# Interface edits in a minibinder against an Actinomycetes winged helix protein

Target, a winged helix DNA-binding domain-containing protein from Actinomycetes (possibly one domain of it): MEIDPLLADATRLKILALLASSDWADFSFVREGAGLSKSALSKQIGKLETHEYVEVHKGYVGKYPRTSLRLTDTGRAAIENHLAALRRIVDQSRDRPSR

Starting binder, 87 residues: SDELDALIVAGGIIASPKRKNEELRELMKALVKELKKTKEGRKEAKKAVKDFLKFLKRHYKKSSGDEKKGIKAIIKAHKEIQKELNQ

The site is largely helical. Binder helix 1 lies against a hydrophobic patch formed by target L13, A17, I79 and L83, with helix 2 beside target R87. Helices 3 and 4 gather around target F29 and reach target L18, S21, E32 and G33.

All structures, and all judgments of whether an edit helps, harms or preserves binding, are computed rather than measured. Each round edits the parent sequence, meaning the best design so far. Residues belong to the binder unless labeled as the target's.

## Round 1: A6I+I71L

Against the parent sequence, A6I+I71L likely ties on predicted binding and is not kept. The larger I6 rests on target L86, which alanine only grazes, while L71 covers target F29 as isoleucine does. S16 also gains a hydrogen bond to the backbone of target A20, without evident benefit.

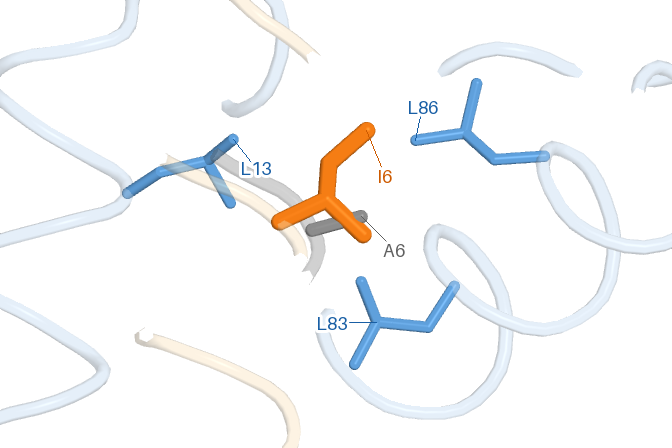
A6I beside target L13, L83 and L86, with the old side chain gray, the new one orange and target residues blue. Only one of the repeated predictions is pictured each time, with dashes for its possible hydrogen bonds; a bond that most other predictions lack is treated as absent in the text.

## Round 2: I13Y

The I13Y variant's computed affinity probably stays level with that of the parent sequence, which is retained. Tyrosine keeps isoleucine's contacts with target I79 and L83, reaches target A20 and hydrogen-bonds to target E80. The cost of accommodating a bulky ring may offset these additions.

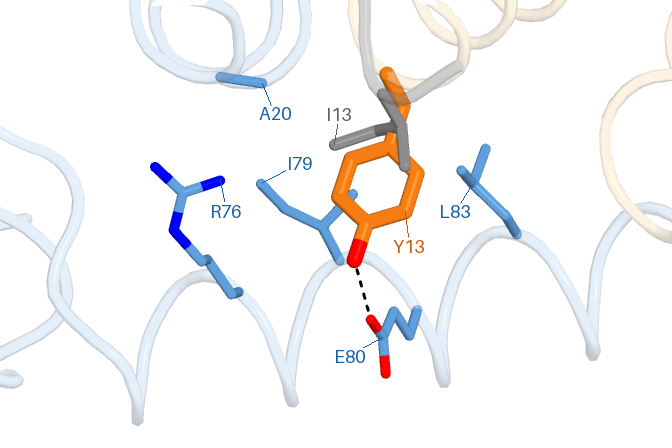
I13Y with target A20, R76, I79, E80 and L83.

## Round 3: D5K+F52L

One would expect the D5K+F52L variant to bind more weakly than the parent sequence, and it is dropped. In the parent, D5 on helix 1 skims target A10, and F52 on helix 3 leans on target L18. The variant cannot be placed reliably on the target, so neither the charge reversal nor the lost ring can be singled out.

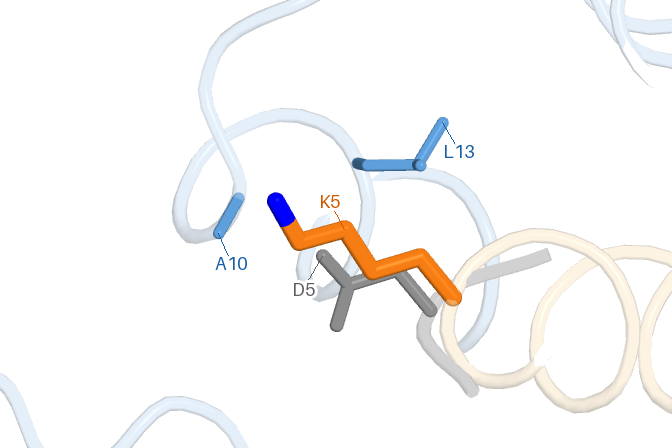
D5K with target A10 and L13.

## Round 4: I13V+K33Y

When I13V+K33Y is modeled, the stability of the complex is essentially unaffected, so the parent sequence stands. The shorter V13 holds target L83 but loses target I79. On helix 2, Y33 removes a positive charge near target R94 and makes no lasting contact. The effects may be small or may cancel.

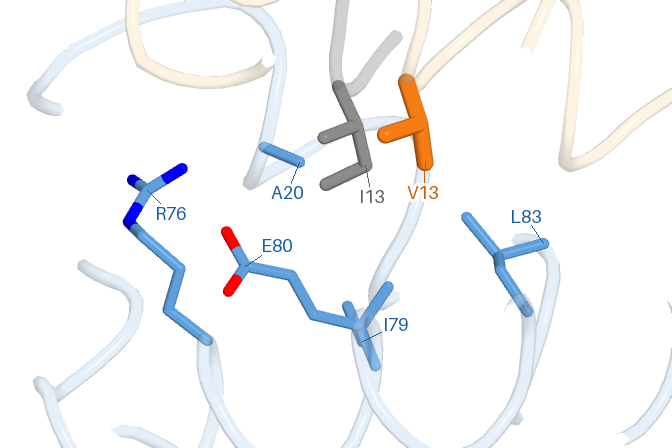
I13V with target A20, I79, E80 and L83.

## Round 5: S16Q+H59F

If S16Q+H59F is applied, binding is predicted to go down, and the pair is set aside. In the parent, loop residue S16 brushes target A20 and R76, while H59 on helix 3 touches target F29 and hydrogen-bonds to target E32. Phenylalanine cannot make that bond, a plausible cost, although the variant's placement is uncertain.

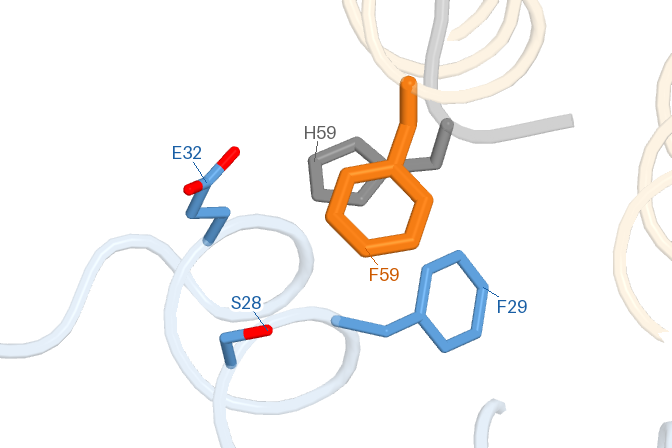
H59F with target S28, F29 and E32.

## Round 6: G12Y+E67V

Against the parent sequence, G12Y+E67V likely loses on predicted binding and is discarded. G12 on helix 1 lies just within reach of target A17, A20 and S21, and E67 on helix 4 skirts target W24, D26 and F29. No dependable binding geometry emerges for the variant. Tyrosine may crowd the space that glycine leaves, or position 67 may need a polar group.

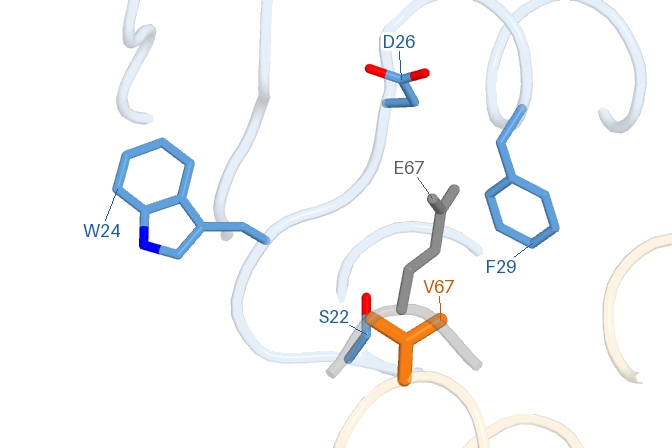
E67V with target S22, W24, D26 and F29.

## Round 7: V9F+H59Q

The V9F+H59Q variant's computed affinity probably sinks below that of the parent sequence, which remains in place. V9 on helix 1 nestles among target L13, A17 and L83, where phenylalanine may be too bulky. H59Q also removes the ring next to target F29. The modeled complex is too uncertain to separate these explanations.

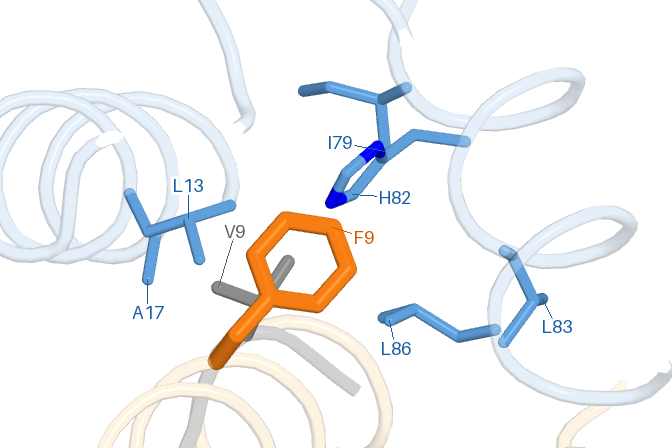
V9F with target L13, A17, H82, L83 and L86.

## Round 8: V9I+H59D

One would expect V9I+H59D to weaken binding relative to the parent sequence, and neither edit is kept. Isoleucine adds only one carbon in the hydrophobic patch, whereas aspartate puts a negative charge where histidine bonds to target E32. Repulsion is a reasonable inference, but the new contacts are unresolved.

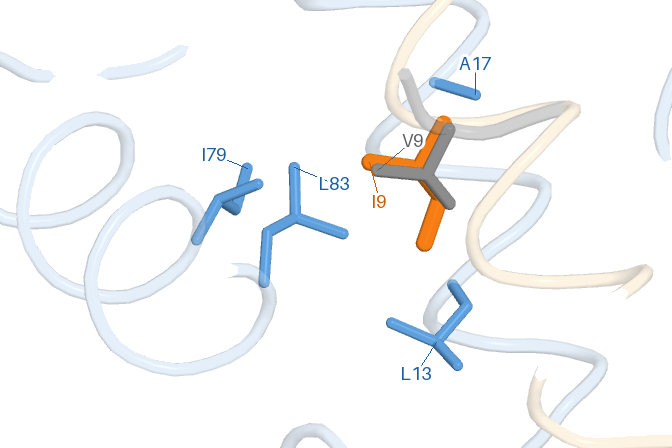
V9I with target L13, A17, I79 and L83.

## Round 9: L27E+H59R

When L27E+H59R is modeled, the complex is destabilized, and the pair is rejected. In the parent, L27 on helix 2 lies along target R87, and H59 meets target F29 and E32. Both new charges look complementary to their neighbors, yet the variant finds no well-defined position. Losing leucine's nonpolar surface may be responsible.

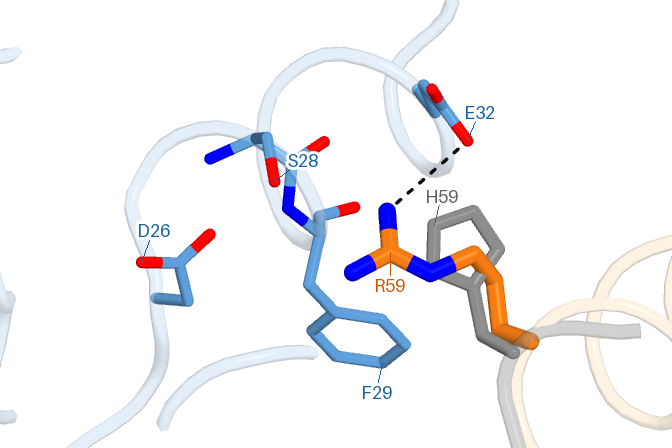
H59R with target D26, S28, F29 and E32.

## Round 10: I13M+I74Q

If I13M+I74Q is applied, predicted binding goes up sharply, and this variant becomes the parent sequence. Flexible M13 keeps target I79 and L83 and extends to target A20 and E80. On helix 4, where isoleucine simply rests on target S21, Q74 adds hydrogen bonds to that serine and to the backbone of target L18. Elsewhere, S16 bonds to the backbone of target A20, and D66 meets target S22. An amide plausibly suits this polar edge better than a hydrocarbon, although neither edit is tested alone.

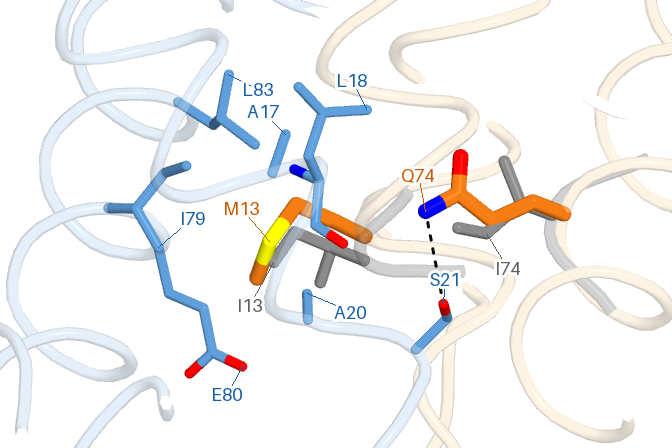
I13M+I74Q with target L18, A20, S21, I79, E80 and L83.

## Round 11: F52Y

Against the parent sequence, F52Y likely ties on predicted binding and is not adopted. Either ring contacts target L18, but the binder shifts. A6 gains target L13 and K14, V9 trades target L13 for K14, and S16 releases target A20. These exchanges appear to balance.

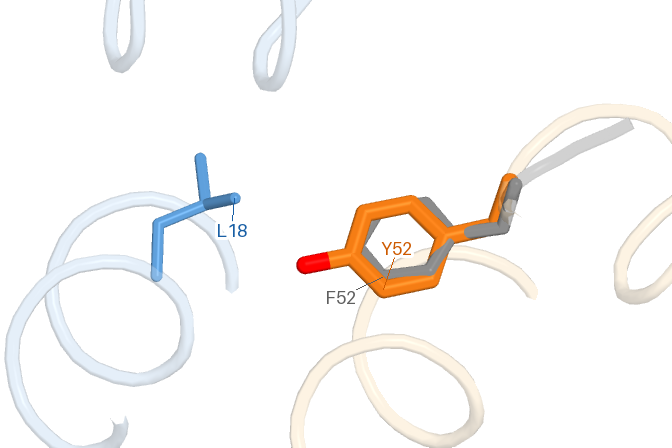
F52Y with target L18.

## Round 12: E67Q

The E67Q variant's computed affinity probably rises above that of the parent sequence, and the edit is carried forward. Glutamine preserves the hydrogen bond that glutamate makes to the backbone of target D26 and settles against target A25 and D26. R58 also gains a salt bridge with target E32. Removing a negative charge beside this acidic loop probably eases repulsion.

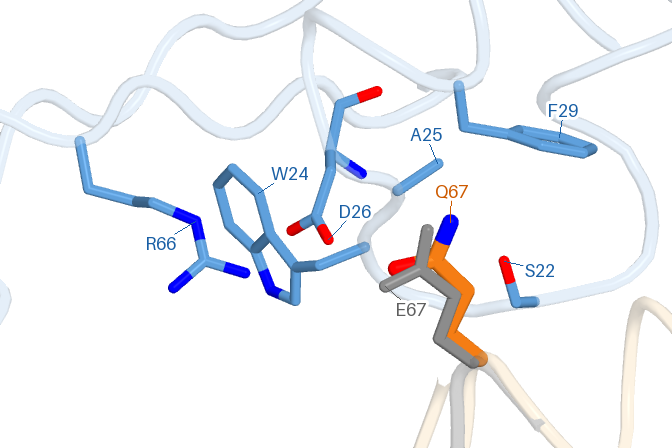
E67Q with target S22, W24, A25, D26 and F29.

## Round 13: I71M+Q74K

One would expect the I71M+Q74K variant to bind far more weakly than the parent sequence, and it is dropped. M71 still touches target F29. K74 bonds to target S21 and S22 and reaches target F29, but lacks glutamine's bond to the backbone of target L18. M13 loses target L83, and the R58 salt bridge disappears. Confining a charge where an amide fits may be costly, though methionine could contribute.

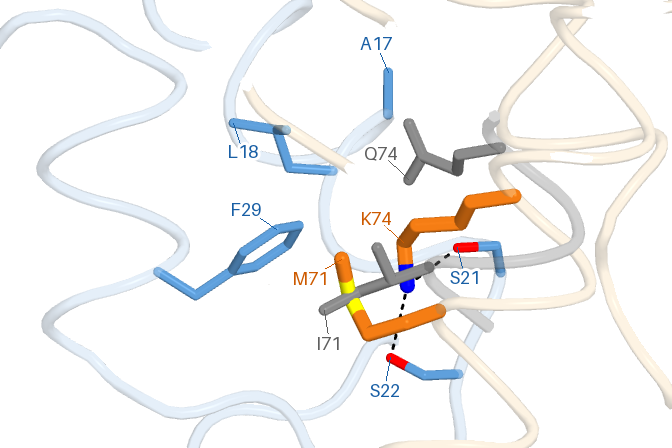
I71M+Q74K with target L18, S21, S22 and F29.

## Round 14: L24A+F52Q

When L24A+F52Q is modeled, the complex is stabilized, and both edits join the parent sequence. Position 24 on helix 2 only grazes target L83 before and after, and Q52 has less contact with target L18 than phenylalanine does. The gains lie elsewhere: E23 meets target A84 and forms a salt bridge with target R87, which E26 also contacts. The edits may let helix 2 settle closer, but their shares are unknown.

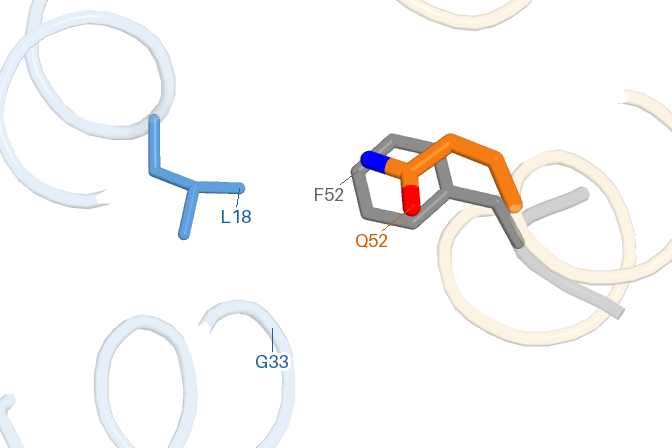
F52Q with target L18 and G33.

## Round 15: V9Y+I71W

If V9Y+I71W is applied, predicted binding goes down steeply, so the parent sequence stands. V9 contacts target L13, K14 and A17; tyrosine leaves target K14 and stretches to target H82, L83 and L86. Meanwhile D5 loses target A10 and its salt bridge with target K14. W71 remains on target F29. The ring at position 9 may displace the start of helix 1, though tryptophan's bulk could also matter.

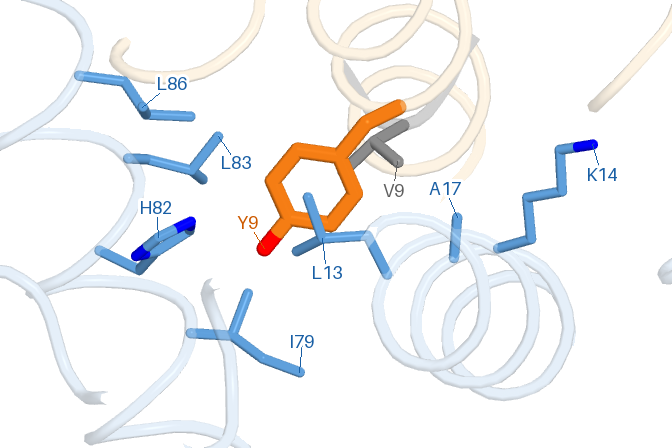
V9Y with target L13, K14, A17, H82, L83 and L86.

## Round 16: V9W+F55L

Against the parent sequence, V9W+F55L likely loses heavily on predicted binding and is discarded. W9 reaches the same residues as Y9, the D5 salt bridge again breaks, and M13 loses target A20. On helix 3, F55 spans target L18, F29, E32 and G33, whereas leucine retains only target G33. New helix 2 contacts with target L83 and V90 apparently cannot compensate.

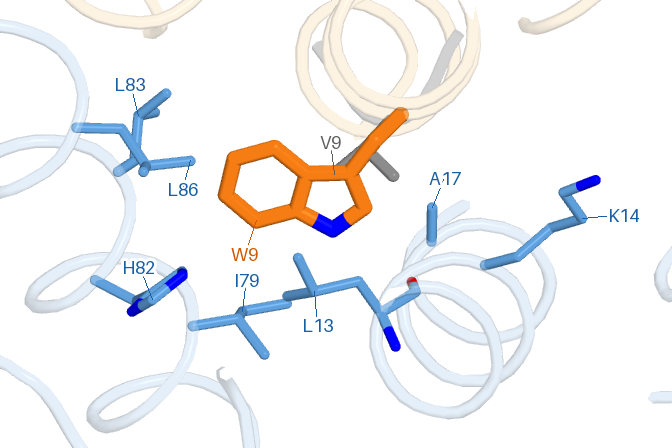
V9W with target L13, K14, A17, H82, L83 and L86.

## Round 17: R19K+H59R

The R19K+H59R variant's computed affinity probably stays level with that of the parent sequence, which is retained. Loop residue R19 touches target R76 and forms a salt bridge with target E80; lysine sustains neither. R59 keeps target F29, adds hydrogen bonding to target S28 and replaces histidine's hydrogen bond to target E32 with a salt bridge, while F55 loses target L18. Gains may cancel losses. Arginine's tolerance here points toward L27E as the problem in round 9, although the parents differ.

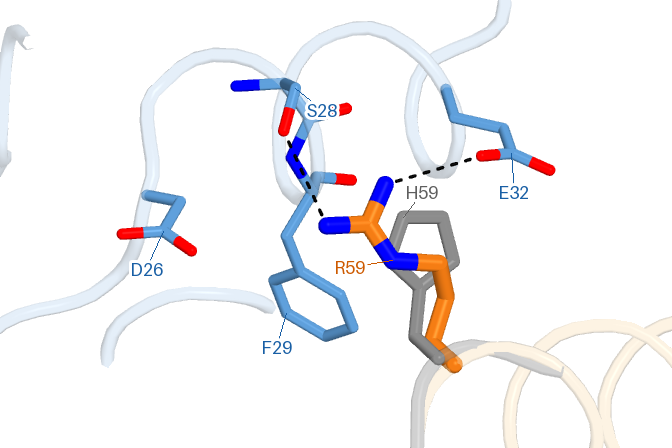
H59R with target D26, S28, F29 and E32.

## I13M+L24A+F52Q+E67Q+I74Q

The best design of the series combines the edits from rounds 10, 12 and 14 and is predicted to bind far better than the starting binder.

Final sequence: SDELDALIVAGGMIASPKRKNEEARELMKALVKELKKTKEGRKEAKKAVKDQLKFLKRHYKKSSGDQKKGIKAQIKAHKEIQKELNQ

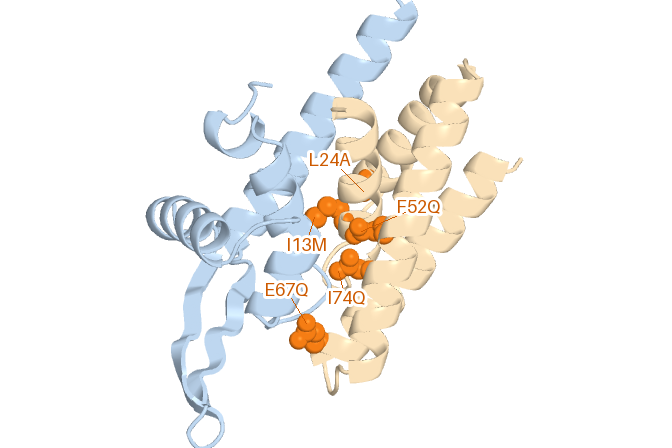
The whole final complex, with the target pale blue, the binder pale orange and side chains that differ from the start as orange spheres.

On the target's hydrophobic patch, the predictions favor compact V9 and flexible M13, with nonpolar L27 alongside. Target F29 is covered by aromatic F55, aliphatic L56 and I71, and H59, whose position appears to suit a hydrogen-bond donor or positive charge facing target E32. Position 52 need not be aromatic.

At the polar rim, they favor neutral amides at positions 67 and 74 that bond to the target backbone, along with complementary charges: D5 for target K14, R19 for target E80, E23 for target R87 and R58 for target E32.

They disfavor an acid at position 67. Variants that enlarge V9 or G12, shrink F55, or carry K5, E27, D59 or K74 also rank lower, although each of these warnings rests on paired edits.